# A nanobody against a Virgibacillus FIMAH domain protein

The surface this nanobody covers is almost entirely helical, with methionines, histidines and a leucine set among charged and polar side chains. It belongs to a FIMAH domain-containing protein from Virgibacillus, and the sequence shown may be a single domain. All structures and binding outcomes here are computational estimates, and none has been measured.

Target: MRRNYLLYTITTDDLTEKIAELKNQGEISGDETVRMLTMHLQAVKQFEKQQAAEKVVKHMDGFLQLLKRQYEVGDISEKGYRQMEIEAKSMQQQW

Starting nanobody: QVQLVESGGGLVQPGRSLRLSCAASGYTISDDIIAWYRQAPGKQRELVASIFWFGGAVYADSVKGRFTISRDNGKNTVYLQMNSLKPEDTAVYYCNVIVRDYWGQGTQVTVSS

Computed backbone of the complex, before any changes:
Amino acid sequence: MRRNYLLYTITTDDLTEKIAELKNQGEISGDETVRMLTMHLQAVKQFEKQQAAEKVVKHMDGFLQLLKRQYEVGDISEKGYRQMEIEAKSMQQQW
Amino acid sequence: QVQLVESGGGLVQPGRSLRLSCAASGYTISDDIIAWYRQAPGKQRELVASIFWFGGAVYADSVKGRFTISRDNGKNTVYLQMNSLKPEDTAVYYCNVIVRDYWGQGTQVTVSS
Repeated sequence: MRRNYLLYTITTDDLTEKIAELKNQGEISGDETVRMLTMHLQAVKQFEKQQAAEKVVKHMDGFLQLLKRQYEVGDISEKGYRQMEIEAKSMQQQW
Repeated sequence: QVQLVESGGGLVQPGRSLRLSCAASGYTISDDIIAWYRQAPGKQRELVASIFWFGGAVYADSVKGRFTISRDNGKNTVYLQMNSLKPEDTAVYYCNVIVRDYWGQGTQVTVSS
């Protein structure tokens, strides 16, 4: 259920774009982390296109844990982690 | 009780190969993201390779083309084939189940003349 009718829907493509922005800003330092996160989002995108809500929610949990691991090893800054976490949780909550 | 046991490390000369194994017990890893990380003395732990439930793999740039991650679901084991080893590959190698935050105890790889 969506609370906001401003016609803004967060998609996996929006999250992928945010990852690229954070990398350009230096908030994500490793190219491999960008590849991990974007490859995962591409897999979730297939469930998003299918309207498979249960699988979207499940694999967005996986995305959040992947994000946390790369933050813990120091490849994502605290700022980058918080911004991605907020957007990822907001996307997940739409489902 | 869940256990991840890494093996296959050792001392080898540059240019040689090693195959690391990460065997899981108490937990079936076939539907998870499994990753190899490594840590050299005085450095942060870094991603080496990961394998996803759908079969895709990601590699650090420093190992791409030399290392291959694979999964044998029948043996509940993930492998890291390490070819063309270099001194900078010297580290303790750990496997990790991303979603569950399970870690092994690590296996030492030393590449030295």

Numbering runs sequentially along each chain, with no antibody scheme. Each trial makes one or more swaps in the running best and is compared with it.

## CDR2 and its neighbours

What happens with Phe52→Met, in the binder's CDR2? The design is much less likely to bind, by the model. The phenylalanine lies against target Met36, Met39 and His40, while methionine reaches only Met36. Binder Trp53 gains contacts, but these apparently cannot replace a ring that spans three residues.

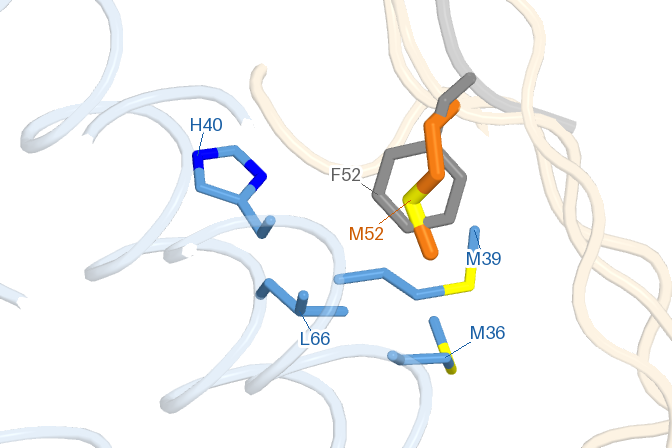
Phe52→Met beside target Met36, Met39 and His40, with the old side chain gray, the new one orange and target residues blue. The close-ups each come from a single predicted structure, whose polar contacts are dashed; the text goes by what most predictions agree on, which may be fewer bonds.

How does Gly56→Met/Asn96→Trp fare, enlarging side chains in CDR2 and CDR3? The model rates binding less likely. Met56 now rests on target Met39, and Trp96 on target Gln65 and Arg69, where the originals made little contact. However, binder Tyr37, Trp53 and Val58 each lose a partner, so the added bulk may disturb the existing fit.

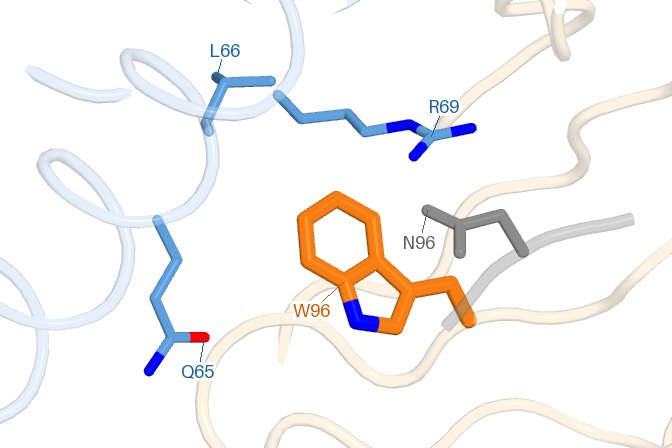
Asn96→Trp near target Gln65, Leu66 and Arg69.

What about Ala57→Thr/Val58→Leu, side by side in CDR2? Predicted binding becomes far less likely, and the model cannot place the nanobody reliably. Ala57 only grazes the target, whereas Val58 sits against target Glu32, Arg35, Met36 and Met39. Leucine might crowd that spot, but this trial cannot separate the swaps.

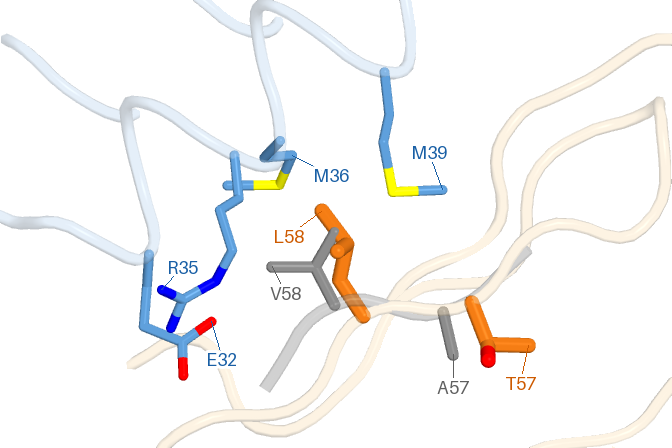
Ala57→Thr/Val58→Leu with target Glu32, Arg35, Met36 and Met39.

## Hydrophobic side chains across the three loops

Where does Ile33→Phe/Val99→Ile, in CDR1 and CDR3, leave the design? It is much less likely to bind, by the model. Originally, Ile33 just brushes target His40, and Val99 target Gly62 and Gln65. With no dependable structure for the variant, the contacts offer no explanation.

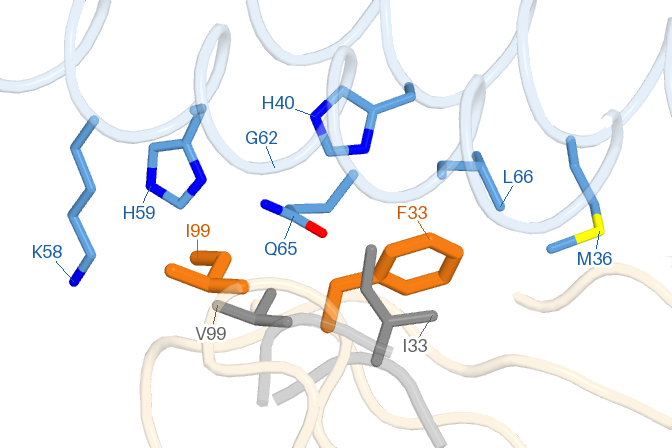
Ile33→Phe/Val99→Ile near target His40, His59, Gly62 and Gln65.

What does Ile98→Val do in CDR3? It lowers the modelled likelihood of binding. Valine keeps target Gln65 and Leu66 but loses both the packing against target Arg69 and a backbone hydrogen bond to it. Isoleucine's extra carbon probably helps seat the loop against that helix.

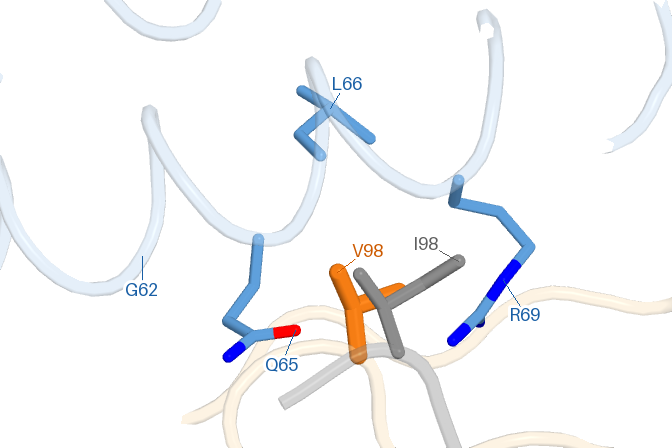
Ile98→Val beside target Gln65, Leu66 and Arg69.

And Phe54→Leu, back in CDR2? By the model, this design is far less likely to bind, and no trustworthy arrangement of the pair emerges. Phe54 covers target Met39 and Ala43. Leucine is also hydrophobic, so the ring's size and shape are probably what is missed.

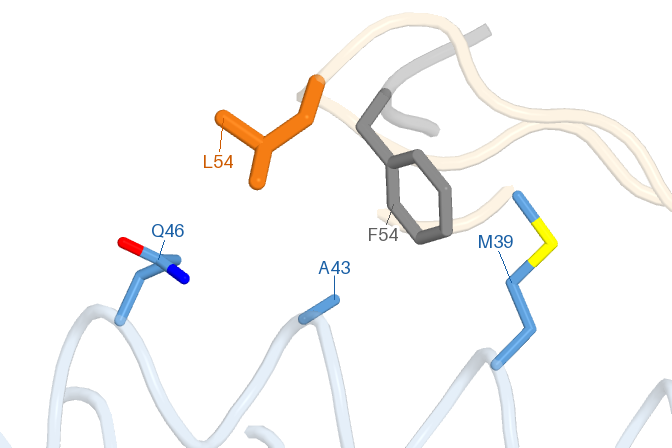
Phe54→Leu near target Met39, Ala43 and Gln46.

What comes of Ile34→Val/Phe52→Tyr, in CDR1 and CDR2? The design is more likely to bind, by the model, and becomes the running best. Position 34 has no lasting target contact either way. Tyr52 keeps target Met39 and His40, trades Met36 for Ala43, and hydrogen bonds to both the side chain and backbone of His40.

Binder Asp31 and Asp32 also gain salt bridges to target Lys55 and Lys58, and binder Ile33 meets target His59, while binder Tyr37 and Trp53 lose contacts. A ring that can also hydrogen bond is a plausible benefit, although neither swap is tested alone.

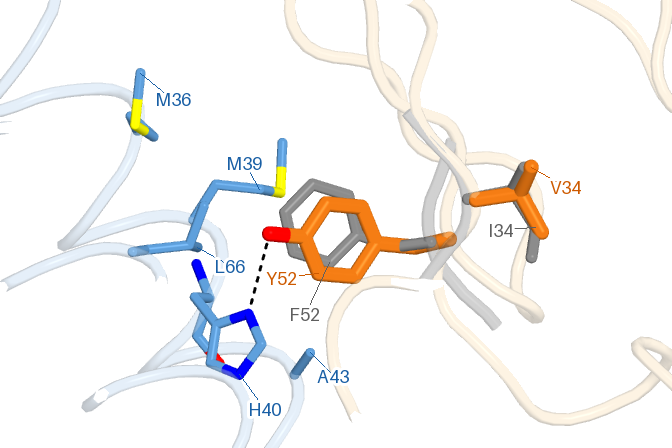
Ile34→Val/Phe52→Tyr near target Met36, Met39, His40 and Ala43, with the old binder laid onto the new pose.

## Around target Arg69 and His40

How does the design respond to Asp101→Gln in CDR3? Its predicted chance of binding falls sharply. Aspartate touches target Gln65 and forms a salt bridge with target Arg69, whereas neutral glutamine offers only a hydrogen bond to Arg69. Binder Tyr37 loses its own hydrogen bond to that arginine. The negative charge seems to matter here.

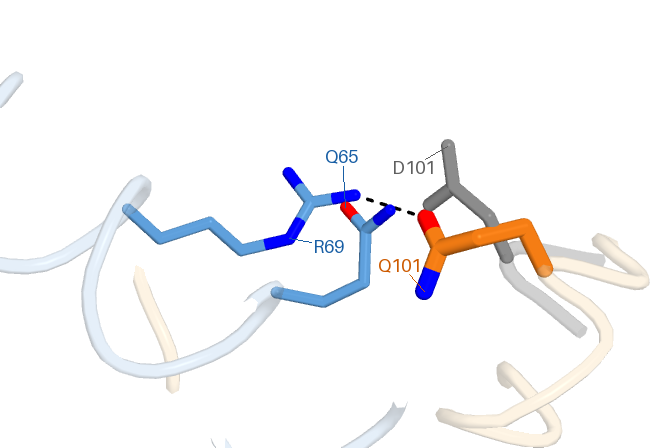
Asp101→Gln beside target Gln65 and Arg69.

What follows from Tyr52→Asp in CDR2? The model finds binding much less likely. Aspartate retains only target Met39, giving up Ala43 and every interaction with His40, and both CDR1 salt bridges disappear. A short, charged side chain probably suits this largely nonpolar patch poorly.

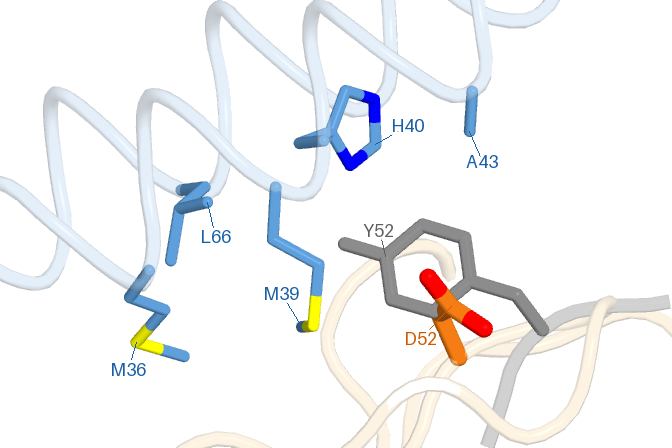
Tyr52→Asp with target Met36, Met39, His40 and Ala43.

What is the effect of Ile33→Ser in CDR1? This design is far less likely to bind, by the model. In the running best, Ile33 leans on target His40 and His59, while serine scarcely reaches His40. Binder Tyr52 also loses its hydrogen bond to the His40 backbone, suggesting that isoleucine's bulk supports the neighbouring fit.

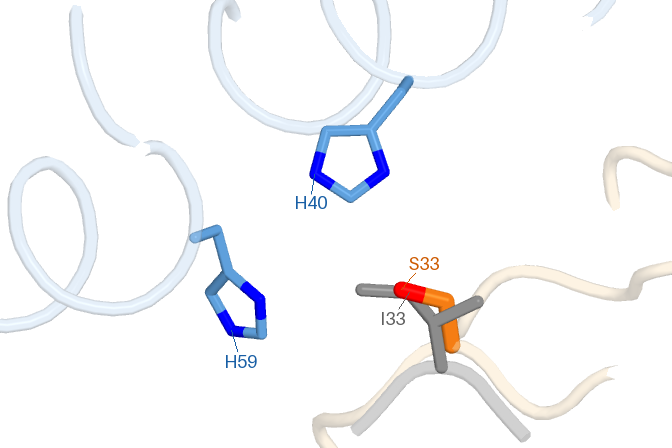
Ile33→Ser near target His40 and His59.

How about Tyr52→Asn/Tyr59→Pro, both in CDR2? Binding looks much less likely to the model, which settles on no reliable complex. Asparagine removes the ring that lies on target Met39, His40 and Ala43. Tyr59 only skims target Arg35 at this stage, but proline lacks a backbone NH and could distort the strand. Either swap could be responsible.

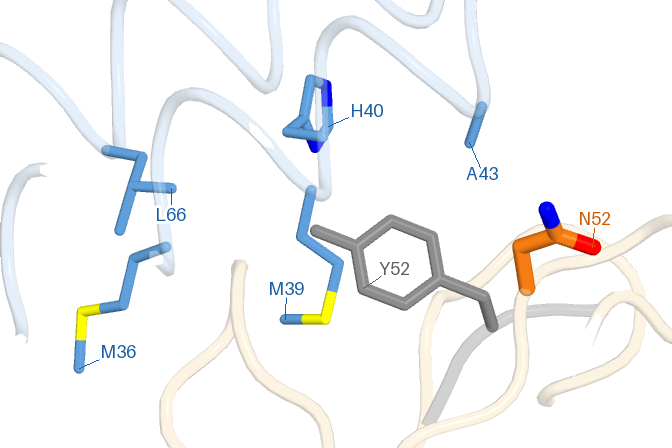
Tyr52→Asn near target Met36, Met39, His40 and Ala43.

What does Ala57→Thr do on its own? It makes the design more likely to bind, by the model, and is carried forward. Both residues merely graze target Met39, so the contacts do not explain the gain. The result casts suspicion on Val58→Leu in the earlier pair, though that was made in a different background.

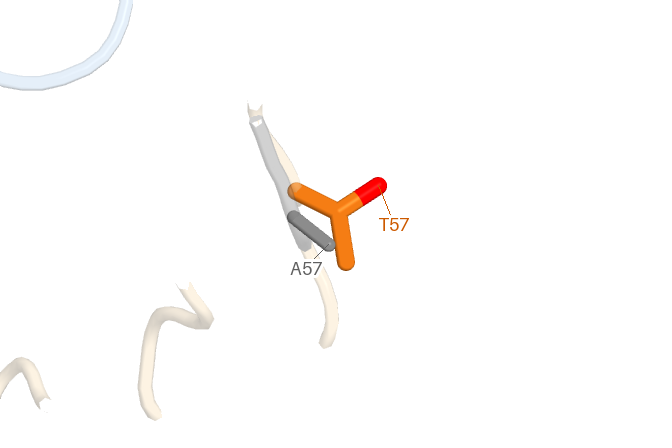
Ala57→Thr, with no target residue close enough to be drawn.

## CDR3 and the loops beside it

What happens with Tyr52→His/Ile98→Lys, in CDR2 and CDR3? The modelled chance of binding drops steeply. His52 keeps target Met39 and His40, with a hydrogen bond to the latter, but loses Ala43 and the bond to the His40 backbone. Lys98 keeps target Leu66, leaves Gly62, and gains hydrogen bonds to target Arg69 and Gln70. The whole nanobody shifts, so the new bonds may come at the expense of overall fit, with neither swap separately accountable.

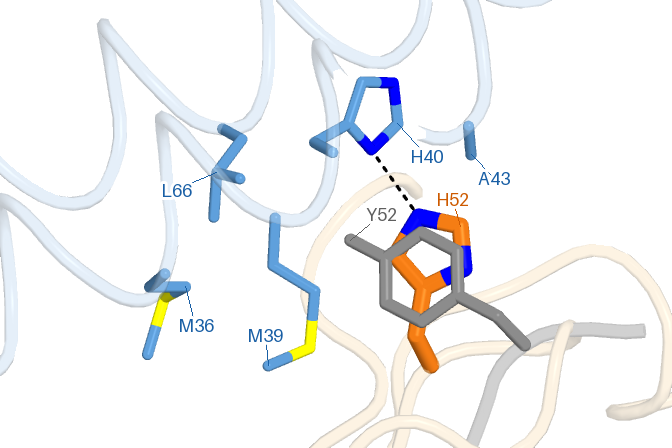
Tyr52→His beside target Met36, Met39, His40 and Ala43.

And Val34→Asn/Ile98→Gly, in CDR1 and CDR3? The model judges this design far less likely to bind. Glycine abandons the isoleucine's contacts with target Gly62 and Leu66, which fits the earlier cost of shortening this side chain. Position 34 still stays off the target, but a polar asparagine there could unsettle the nanobody's own packing.

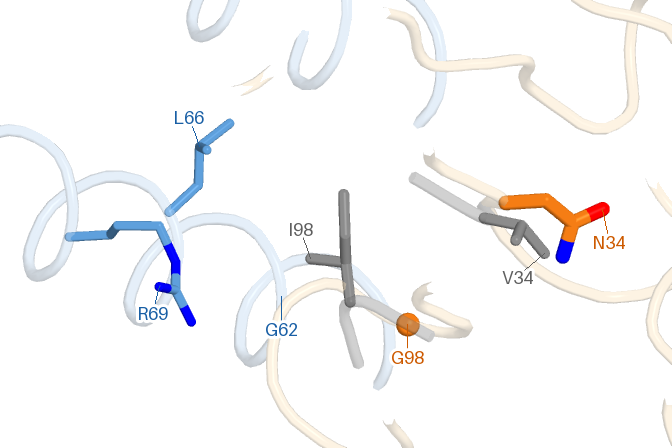
Val34→Asn/Ile98→Gly near target Gly62, Leu66 and Arg69.

How does Val99→Tyr fare in CDR3? By the model, the design is more likely to bind, and it takes over as the running best. Valine touches target Lys58 and His59. Tyrosine lies against target His40, His59 and Gly62 and hydrogen bonds to both histidines, probably helping by linking two helical stretches. Meanwhile, binder Asp31 replaces Asp32 as the partner of target Lys58, and binder Tyr37 moves from target Arg69 to Gln70 for its hydrogen bond.

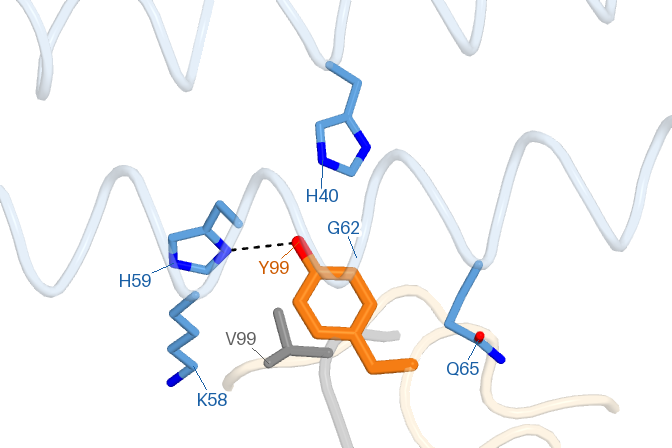
Val99→Tyr among target His40, Lys58, His59 and Gly62.

What about Ile33→Leu/Ser50→Leu, in CDR1 and CDR2? Predicted binding becomes less likely. Leu33 rests on target His40 and Leu66, which Ile33 now only brushes, but Leu50 loosens the serine's contact with target Met36. Binder Tyr52 also loses Met36, and binder Ile98 loses target Arg69. The two leucines together may displace more useful packing than they supply.

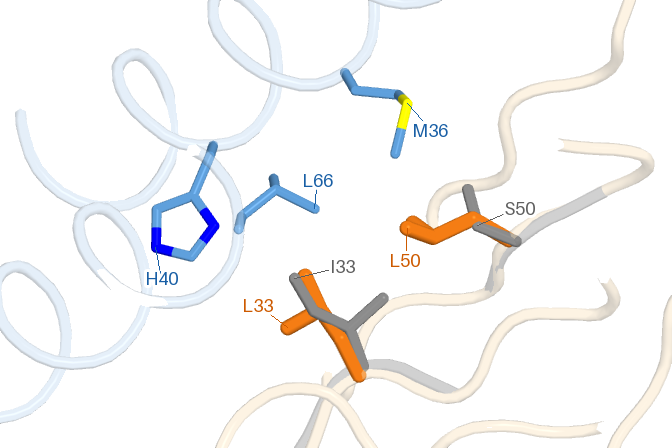
Ile33→Leu/Ser50→Leu near target Met36, His40 and Leu66.

What does Phe54→Leu do in this background? The design is less likely to bind, by the model, though the drop is smaller than before. Leucine loses target Met39 and hardly reaches Ala43, while binder Ser50 and Trp53 lose target Met36 and His40 respectively. Again, the ring appears to cover this patch better.

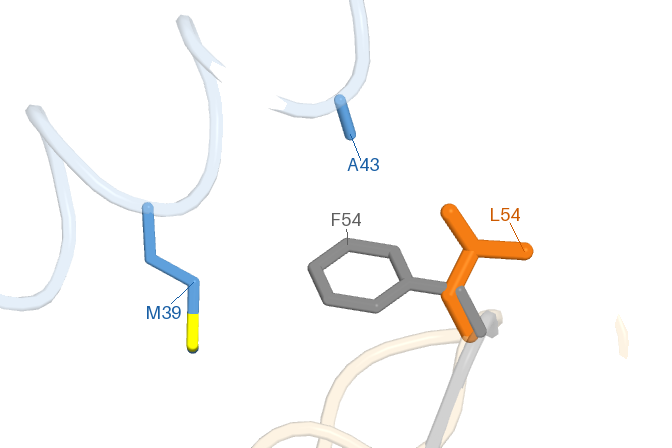
Phe54→Leu beside target Met39 and Ala43.

## The whole interface

The best design carries Ile34→Val/Phe52→Tyr/Ala57→Thr/Val99→Tyr. By the model, it is far more likely to bind than the starting nanobody, and its interface is predicted with confidence.

Final nanobody: QVQLVESGGGLVQPGRSLRLSCAASGYTISDDIVAWYRQAPGKQRELVASIYWFGGTVYADSVKGRFTISRDNGKNTVYLQMNSLKPEDTAVYYCNVIYRDYWGQGTQVTVSS

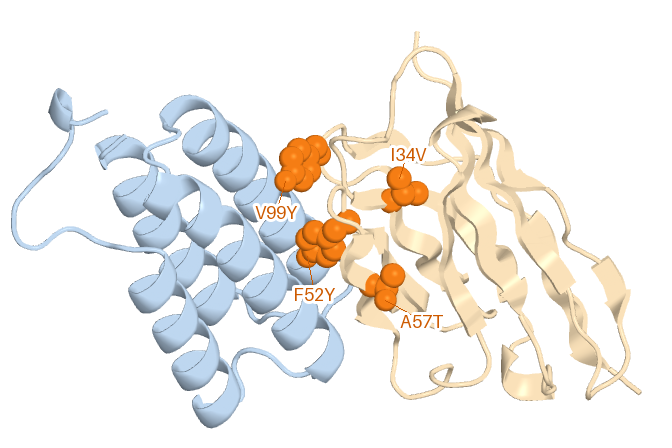
The final complex, with the target pale blue, the binder pale orange and side chains that differ from the start as orange spheres.

The predictions favor aromatic rings over target Met36, Met39, His40, Ala43 and His59, supplied by binder Tyr52, Trp53, Phe54 and Tyr99. The tyrosines add hydrogen bonds: Tyr99 to both histidines, and Tyr52, in the final structure, to the Met36 backbone. Binder Ile98 gives branched hydrophobic cover to target Gln65, Leu66 and Arg69, while binder Val58 and framework Leu47 cover target Glu32 and Met36. Threonine is favored at binder position 57 for reasons the contacts leave open.

Around this core, the predictions favor acids facing the target's basic residues. Binder Asp101 pairs with Arg69, the only one of these pairings tested directly, while binder Asp31 meets Lys58 and binder Asp61 meets Arg35, despite lying near the target's own Asp31.

They argue against removing the rings at binder positions 52 and 54, shrinking Ile33 or Ile98, and neutralizing Asp101. Extra bulk at binder positions 50, 56, 58 and 96 also fares poorly in the model, though only paired swaps test it.